User: A tryptophan in a loop stands out at this site. What protein does it belong to?

Advisor: The target is a group II intron maturase-specific domain-containing protein from Alteromonas mediterranea. All structures and binding effects here are computed, not measured.

User: The target sequence is MFMNSELATNDIRRAIDAAIGRYHNNPIKLGATHVDGWGDHFKKLRGVWYRLCPLDGWVKARKFEVLYGDFKKL

The starting antibody Fv is VH: EVKLEESGGGLVQPGGSMKLSCVASGFTSHKIVINWVRQSPEKGLEWVAEIRPQIPTDVTYYAESVKGRFTISSDKSKRSVYLQMNNLRAEDTGIYFCSLLEYDFLYWGQGTLVTVSS VL: QAVVTQESALTTSPGETVTLTCRSSTGASLGDYIINWVQEKPDHLFTGLIGGTSNRQPGVPARFSGSLIGDKAALTITGAQTDDEAIYFCALVGKNTSVFGGGTKLTVL

Computed backbone of the complex, before any changes:
Amino acid sequence: MFMNSELATNDIRRAIDAAIGRYHNNPIKLGATHVDGWGDHFKKLRGVWYRLCPLDGWVKARKFEVLYGDFKKL
Amino acid sequence: EVKLEESGGGLVQPGGSMKLSCVASGFTSHKIVINWVRQSPEKGLEWVAEIRPQIPTDVTYYAESVKGRFTISSDKSKRSVYLQMNNLRAEDTGIYFCSLLEYDFLYWGQGTLVTVSS
Amino acid sequence: QAVVTQESALTTSPGETVTLTCRSSTGASLGDYIINWVQEKPDHLFTGLIGGTSNRQPGVPARFSGSLIGDKAALTITGAQTDDEAIYFCALVGKNTSVFGGGTKLTVL
């Protein structure tokens, strides 16, 4: 329920992005260095974390994501 | 609208066990943290435990006062989070709230009373 | 382990602006936390007001605002109403723990 219902909403968004071709890029090729515990990709530039957003590119990570993401190096 | 409903509280003797439940709905992100927080006259609001529904396994943390005695868990199919409380002590008495952190926002249930008394 | 300090009580009047403050006993460590303001009304009815220092939760009236003032988090009520009489908790929500202040009892007379 917590993961599945919210994940279903995100799956629809990801499917739309894939249809327009933006989500096909390999996150590592785009510069991602880490992944969080929910599957999103991140990089750190000059001490600041950024999340890879399929629609908007690299966006500044929210404090919640940095505190709770449990980032793992790719 | 985020809604949280706690249940399972009641009267229990010292050394006993009890399991609390929290049903959560209305949140829109999969990036959530669920907490148990208790309120007592002696200590005010006290964080007890948290669970982060993550991949491949949930991540959990506990307050030192309950570590080893309490276990937080989830059942995603039932939209539920649980707090198994073992070896209960008088100082565990309080109103137990389930709270949900979705990004920056904190949501609360109505609480369930736990009384540990002889 | 952080200890959160809040005013124990404040009194204001309808229409006045009042500011409640929240400080960690360790000083300038607020950046390690998500800072939330929570309202408690009888009987034990908790409602989130402000998250992430300054972001008003959905449904919360515009008279409530949050900010940082120096080493303190602040909750400001601009144009207090009698219905704002409540206990207000500051919550420092962090990675491995969350810490709550003792609460400020706001009286509106």
């Amino acid at each position: 329920m917590f993961m599945n219902s919210e994940l279903a909403t995100n799956d629809i968004r990801r499917a739309i992005d894939a249809a327009i071709g933006r989500y096909h890029n390999n996150p590592i090729k785009l510069g991602a260095t880490h992944v969080d515990g929910w599957g999103d990709h991140f990089k750190k530039l000059r001490g600041v974390w950024y999340r890879l957003c399929p629609l908007d590119g690299w966006v500044k990570a929210r404090k919640f994501e940095v505190l709770y993401g449990d980032f793992k190096k790719l | 609208e985020v809604k949280l409903e706690e249940s399972g509280g009641g009267l229990v003797q010292p050394g006993g066990s009890m399991k609390l439940s929290c049903v959560a709905s209305g949140f829109t992100s999969h990036k959530i943290v669920i907490n148990w927080v208790r309120q007592s006259p002696e200590k005010g609001l006290e964080w007890v435990a948290e669970i982060r529904p993550q991949i491949p396994t949930d991540v959990t943390y506990y307050a030192e006062s309950v570590k080893g005695r309490f276990t937080i868990s989830s059942d995603k199919s039932k939209r539920s989070v649980y707090l198994q409380m073992n070896n209960l002590r008088a100082e565990d008495t309080g109103i137990y709230f389930c709270s949900l952190l979705e990004y920056d926002f904190l949501y609360w249930g109505q609480g369930t009373l736990v009384t540990v008394s002889s | 382990q952080a200890v959160v300090t809040q005013e124990s009580a404040l009194t204001t009047s309808p229409g006045e602006t009042v500011t409640l403050t929240c400080r960690s006993s360790t000083g300038a460590s607020l950046g390690d936390y998500i800072i939330n303001w929570v309202q408690e009304k009888p009987d034990h009815l908790f409602t989130g007001l402000i998250g992430g220092t300054s972001n008003r939760q959905p449904g919360v009236p515009a008279r409530f605002s949050g900010s940082l003032i120096g080493d303190k988090a602040a909750l400001t009520i601009t144009g207090a109403q009698t219905d704002d009489e409540a206990i207000y908790f500051c919550a420092l929500v962090g990675k491995n723990t969350s810490v709550f202040g003792g609460g400020t009892k706001l009286t509106v007379l």

How do they meet?

Advisor: H: and L: mark the heavy and light chains, each numbered sequentially; unprefixed residues are the target's. That tryptophan, W38, meets heavy-chain loops, while H:K31 pairs with acidic D36, D40 and E65. Both chains cover a helical patch of F64, L67 and Y68. Each round is compared with the parent sequence, the best design so far.

User: Is the H:F27H plus H:Q54V variant a weaker or stronger partner?

Advisor: Apparently neither, by prediction, so the parent sequence stays. H:F27 only grazes E6, and histidine finds no lasting contact. Valine keeps H:Q54's packing on G37 and W38 but cannot make its hydrogen bond to Y68's backbone. The pose shifts, and that bond seems dispensable.

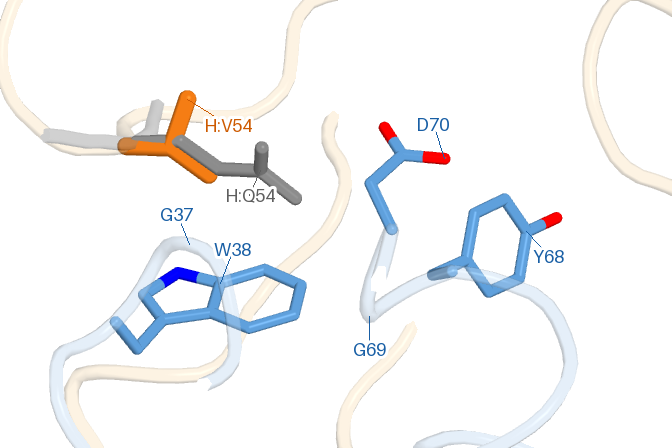
H:Q54V near G37, W38 and Y68, with the old side chain gray, the new orange and target residues blue. Throughout, dashed lines are the polar contacts of just the one model drawn; the discussion ignores those that don't recur across predictions.

User: Is complex formation favoured or disfavoured by H:F27M with H:L101M?

Advisor: Neither, in the model, and neither change is kept. H:M27 makes no stable contact. H:L101 lies against both F64 and Y68, whereas methionine reaches only F64, suggesting some slack there.

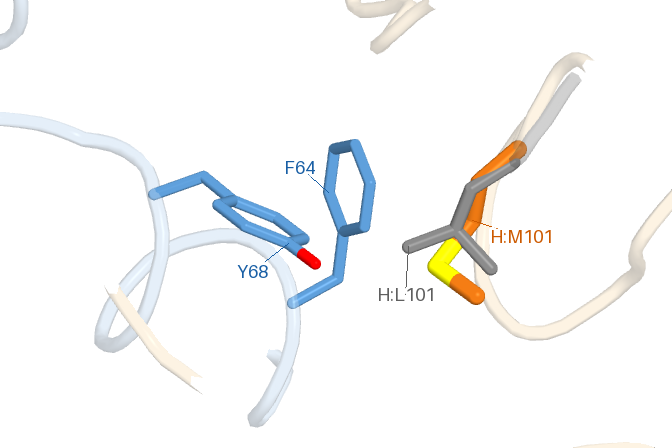
H:L101M beside F64 and Y68.

User: Characterise the effect of H:L101I.

Advisor: Neutral: predicted binding is about the same, so leucine stays. Isoleucine, similarly sized and nonpolar, covers the same two rings. Elsewhere, H:D104 gains a salt bridge to R62, while L:G94 loses its backbone hydrogen bond to Y68.

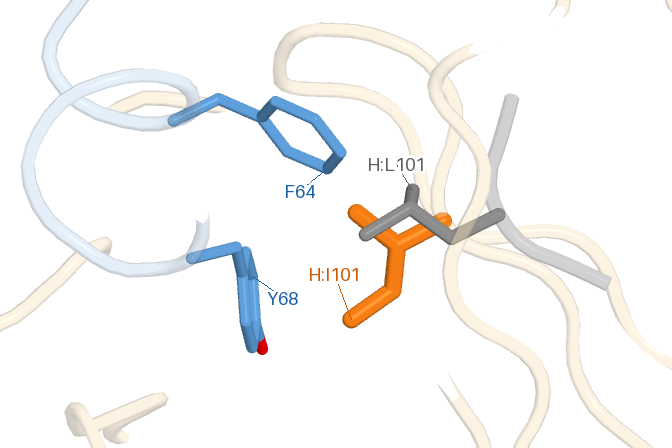
H:L101I beside F64 and Y68.

User: Does H:Q54N make a weaker or stronger partner?

Advisor: Neither is predicted, so glutamine remains. The shorter amide keeps G37 but loses W38 and the bond to Y68. The pose shifts and H:R52 settles against W38, perhaps compensating.

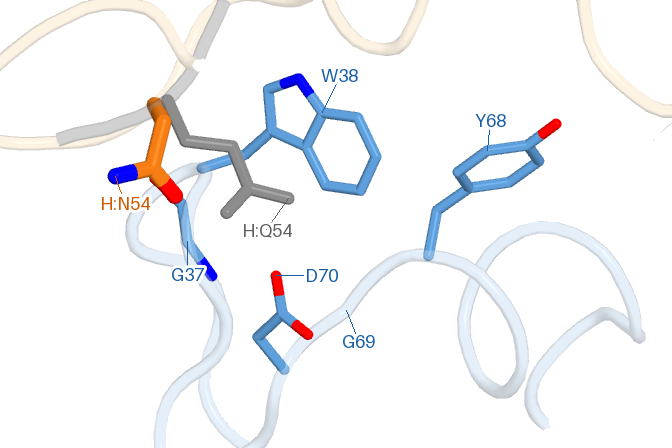
H:Q54N near G37, W38 and Y68.

User: Do H:R52Q and L:D32E favour or disfavour the complex?

Advisor: They disfavour it in the prediction and are dropped. H:R52 rests on Y68 and forms a salt bridge with D70, while L:D32 just brushes L67. The variant cannot be placed reliably, so its contacts are unknown. Losing the positive charge is a plausible cause, though untested alone.

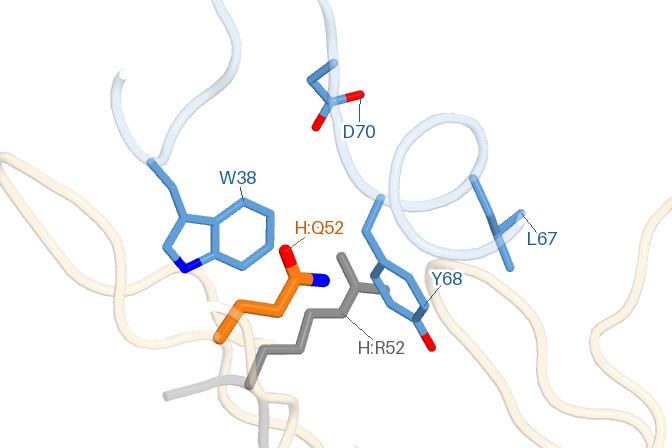
H:R52Q near Y68 and D70.

User: Characterise H:H30R with L:G31D.

Advisor: Favourable: predicted binding improves, and this becomes the parent sequence. Arginine keeps histidine's packing and backbone hydrogen bond with W38, adding a bond to W38's backbone and a salt bridge to D40. L:D31 makes a backbone hydrogen bond to K63, which glycine hardly reaches. Positive charge suits the acidic patch, but either change could be responsible.

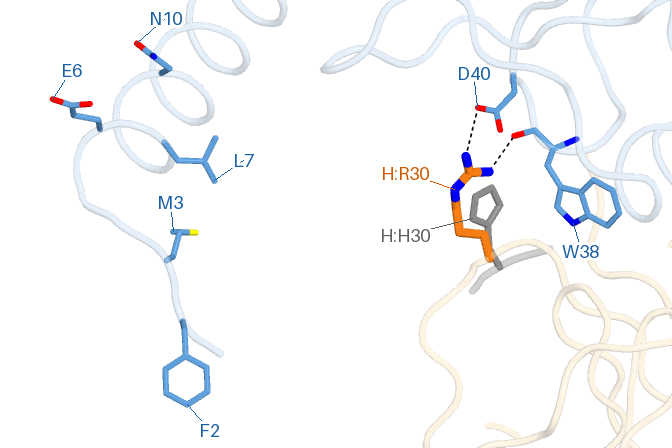
H:H30R near W38 and D40.

User: Is the H:I32V plus L:Q57F variant weaker or stronger?

Advisor: Stronger, the model suggests, so both carry forward. Either residue at H:32 only skims W38 and F64, and neither at L:57 holds a contact. H:D104 gains a salt bridge to R62, and H:R30's backbone loses its bond to W38. The contacts do not clearly explain the gain.

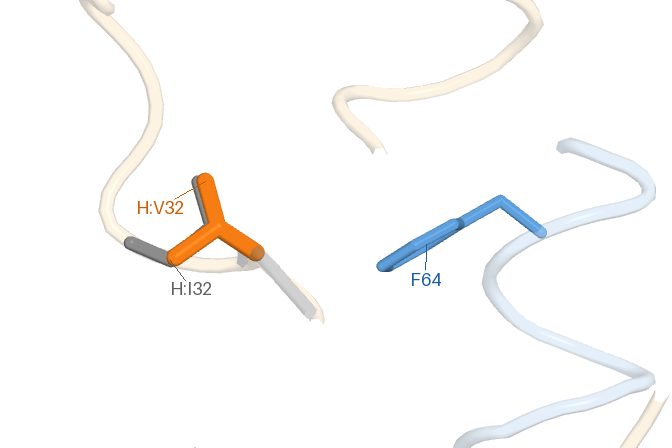
H:I32V near F64.

User: Is binding favoured or disfavoured by H:P53I with H:L101Q?

Advisor: Neither, as computed; the parent sequence stands. Isoleucine preserves proline's hydrogen bond to W38, which uses the binder's backbone. Glutamine keeps F64 but loses Y68, so even a polar side chain seems tolerated at H:101.

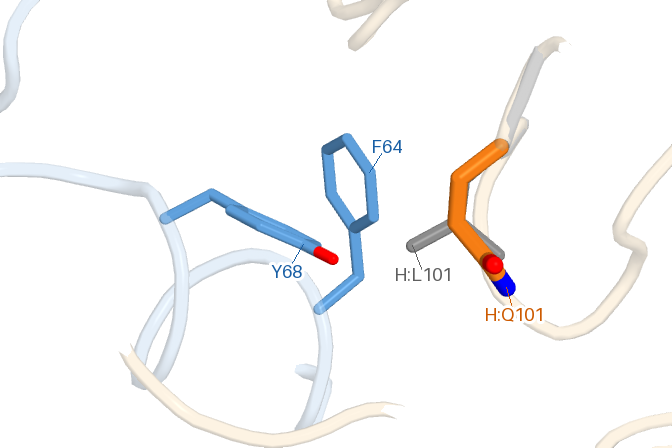
H:L101Q beside F64 and Y68, with the old binder overlaid on the new pose.

User: Characterise H:R30Y with H:V32I.

Advisor: Neutral: modelled binding barely moves, and neither is adopted. Tyrosine lies against W38 and replaces the D40 salt bridge with a hydrogen bond, so charge may be optional here. The restored H:I32 remains marginal to W38 and F64.

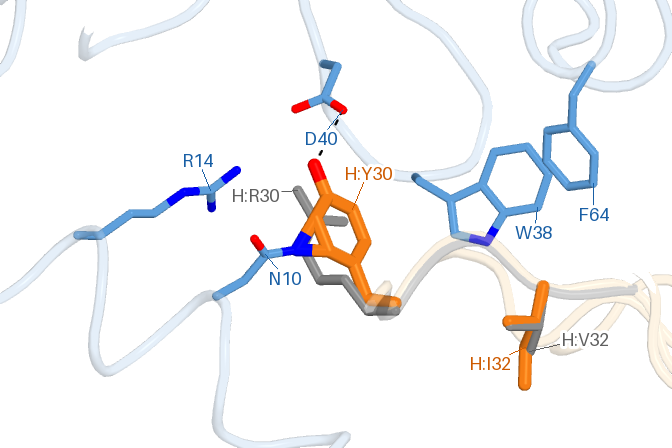
H:R30Y and H:V32I near W38, D40 and F64, with the old binder overlaid on the new pose.

User: Do H:Y103R and L:L30V make a weaker or stronger partner?

Advisor: Apparently neither, in the model, so both are left behind. H:Y103 contacts R62 and F64; arginine keeps only R62, bringing like charges together. L:V30 loses leucine's faint touch on K63. The H:D104–R62 salt bridge disappears, perhaps offset by a new one between L:D31 and K63.

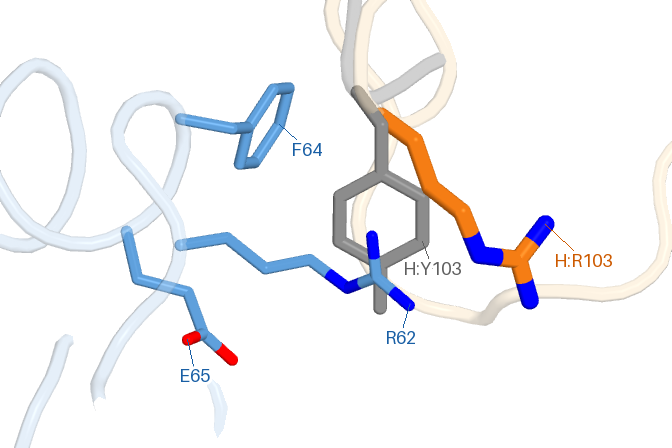
H:Y103R near R62, F64 and E65.

User: Is complex formation favoured or disfavoured by H:K31R with H:V33W?

Advisor: Strongly disfavoured, by prediction, and both are discarded. Arginine keeps lysine's salt bridges to D36 and D40 but loses E65. Tryptophan extends valine's F64 and Y68 contacts to L67, yet H:R30 and H:Q54 lose hydrogen bonds to the target's backbone. Extra bulk may displace the loops, though neither change is tested separately.

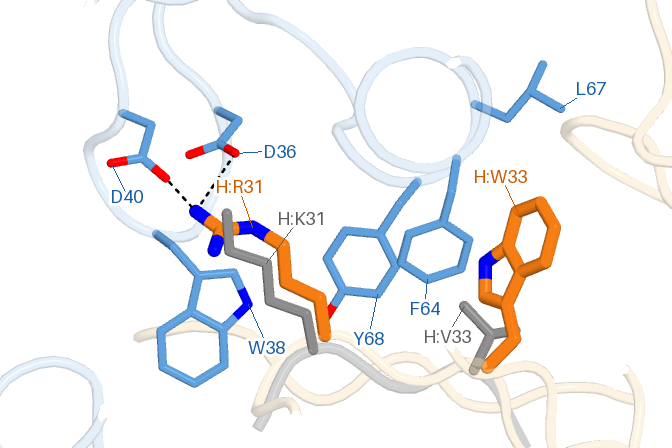
H:K31R and H:V33W near D36, D40, F64 and Y68, with the old binder overlaid on the new pose.

User: Characterise the effect of L:V93L.

Advisor: Favourable: computed binding improves, making this the parent sequence. Valine scarcely meets L67 and Y68, whereas leucine's backbone hydrogen-bonds to Y68. H:Q54 also gains a bond to D70, although L:K95 loses its salt bridge there. Since leucine's new bond comes from the backbone, its side chain probably helps by repositioning the loop.

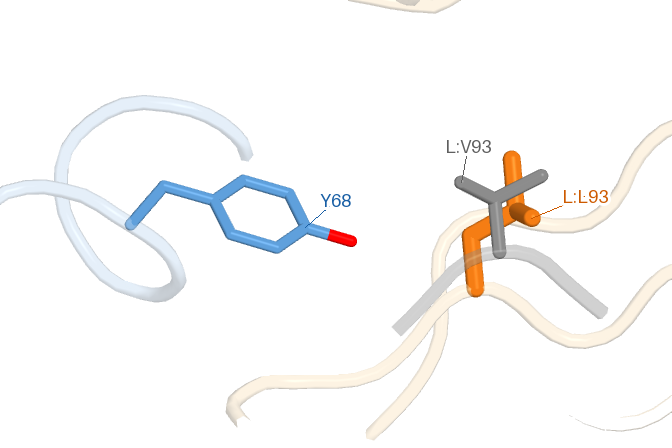
L:V93L beside Y68.

User: Is the H:I55K variant weaker or stronger?

Advisor: Neither, the prediction indicates, so isoleucine stays. Both residues bond to G37 backbone to backbone, and the added charge finds no partner.

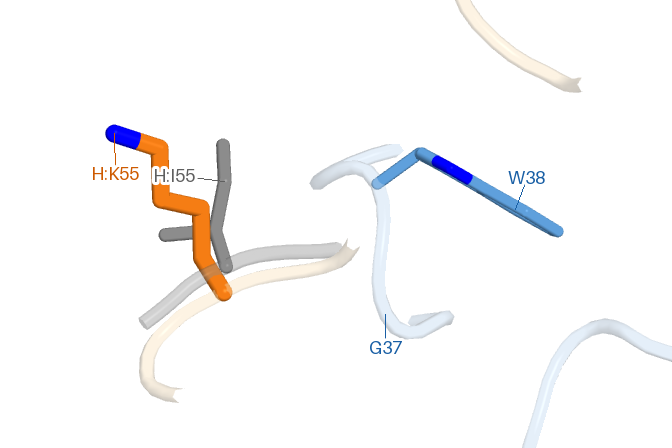
H:I55K near G37 and W38.

User: Do H:V59Y and L:Y33I favour or disfavour the complex?

Advisor: They are predicted to disfavour it and are not kept. H:59 still lies against D70, and L:33 retains its backbone bond to K63. However, L:L93 loses its bond to Y68, which may explain the decline without showing which change causes it.

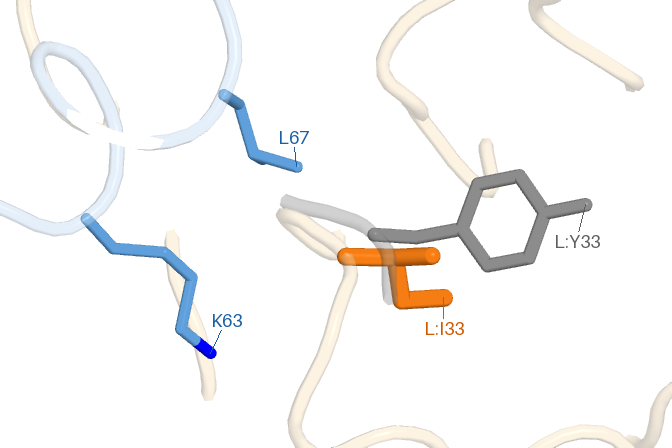
L:Y33I near K63 and L67.

User: Characterise H:I55T.

Advisor: Neutral: expected binding is much the same, and the parent sequence stands. Threonine keeps the backbone link to G37 and adds a hydroxyl bond to that residue's backbone, with no evident benefit.

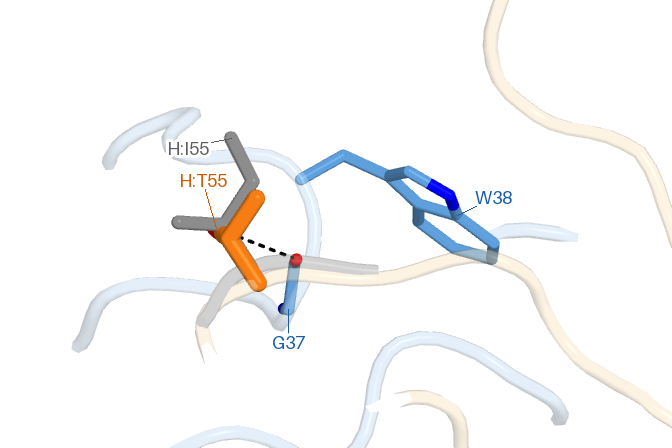
H:I55T near G37 and W38.

User: Do L:D31Q and L:Y33G make a weaker or stronger partner?

Advisor: Apparently neither, as modelled, so neither is retained. Both positions keep their backbone hydrogen bonds to K63, suggesting that the acid and the ring are dispensable.

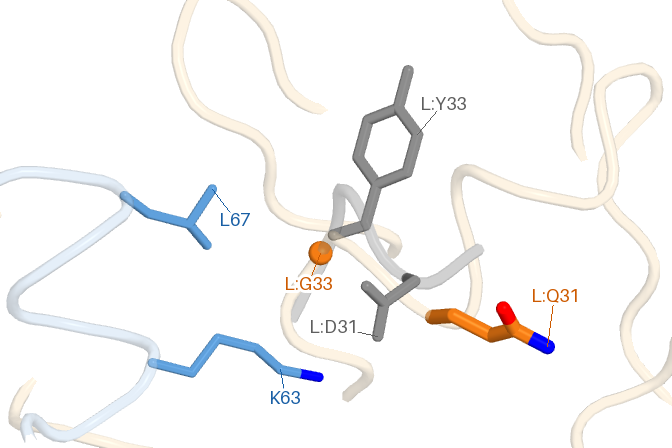
L:D31Q and L:Y33G near K63 and L67.

User: Which design is best overall?

Advisor: The one carrying H:H30R, H:I32V, L:G31D, L:Q57F and L:V93L. It is predicted to bind far better than the start, with a confidently modelled interface.

Its sequence is VH: EVKLEESGGGLVQPGGSMKLSCVASGFTSRKVVINWVRQSPEKGLEWVAEIRPQIPTDVTYYAESVKGRFTISSDKSKRSVYLQMNNLRAEDTGIYFCSLLEYDFLYWGQGTLVTVSS VL: QAVVTQESALTTSPGETVTLTCRSSTGASLDDYIINWVQEKPDHLFTGLIGGTSNRFPGVPARFSGSLIGDKAALTITGAQTDDEAIYFCALLGKNTSVFGGGTKLTVL

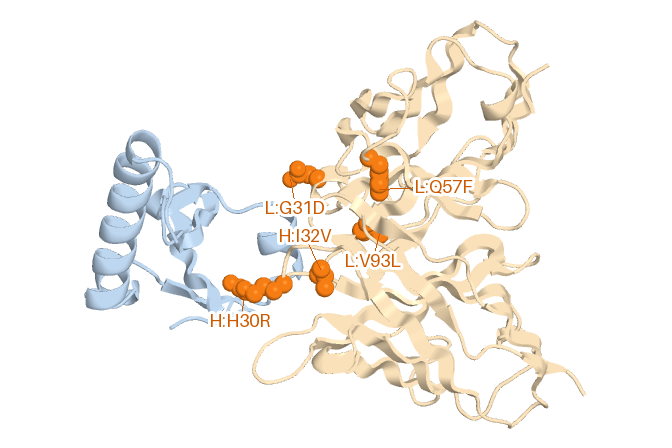
The final complex, target pale blue and binder pale orange, with side chains differing from the start as orange spheres.

User: What does this target want from a binder?

Advisor: The predictions favour side chains that complement its acidic residues: lysine at H:31 for D36, D40 and E65, arginine at H:52 for D70, and arginine or tyrosine at H:30 for D40 and W38. Around F64, L67 and Y68, they favour modest nonpolar residues, namely H:V33, L:I34 and L:L93, with more latitude at H:101. H:Y103 and H:D104 meet R62, but those contacts seem less critical.

H:53, H:55, L:31 and L:33 bond through their backbones, so loop placement probably matters more there than side-chain identity. The combinations to avoid are H:R52Q with L:D32E, H:V59Y with L:Y33I and, above all, the bulkier H:K31R with H:V33W.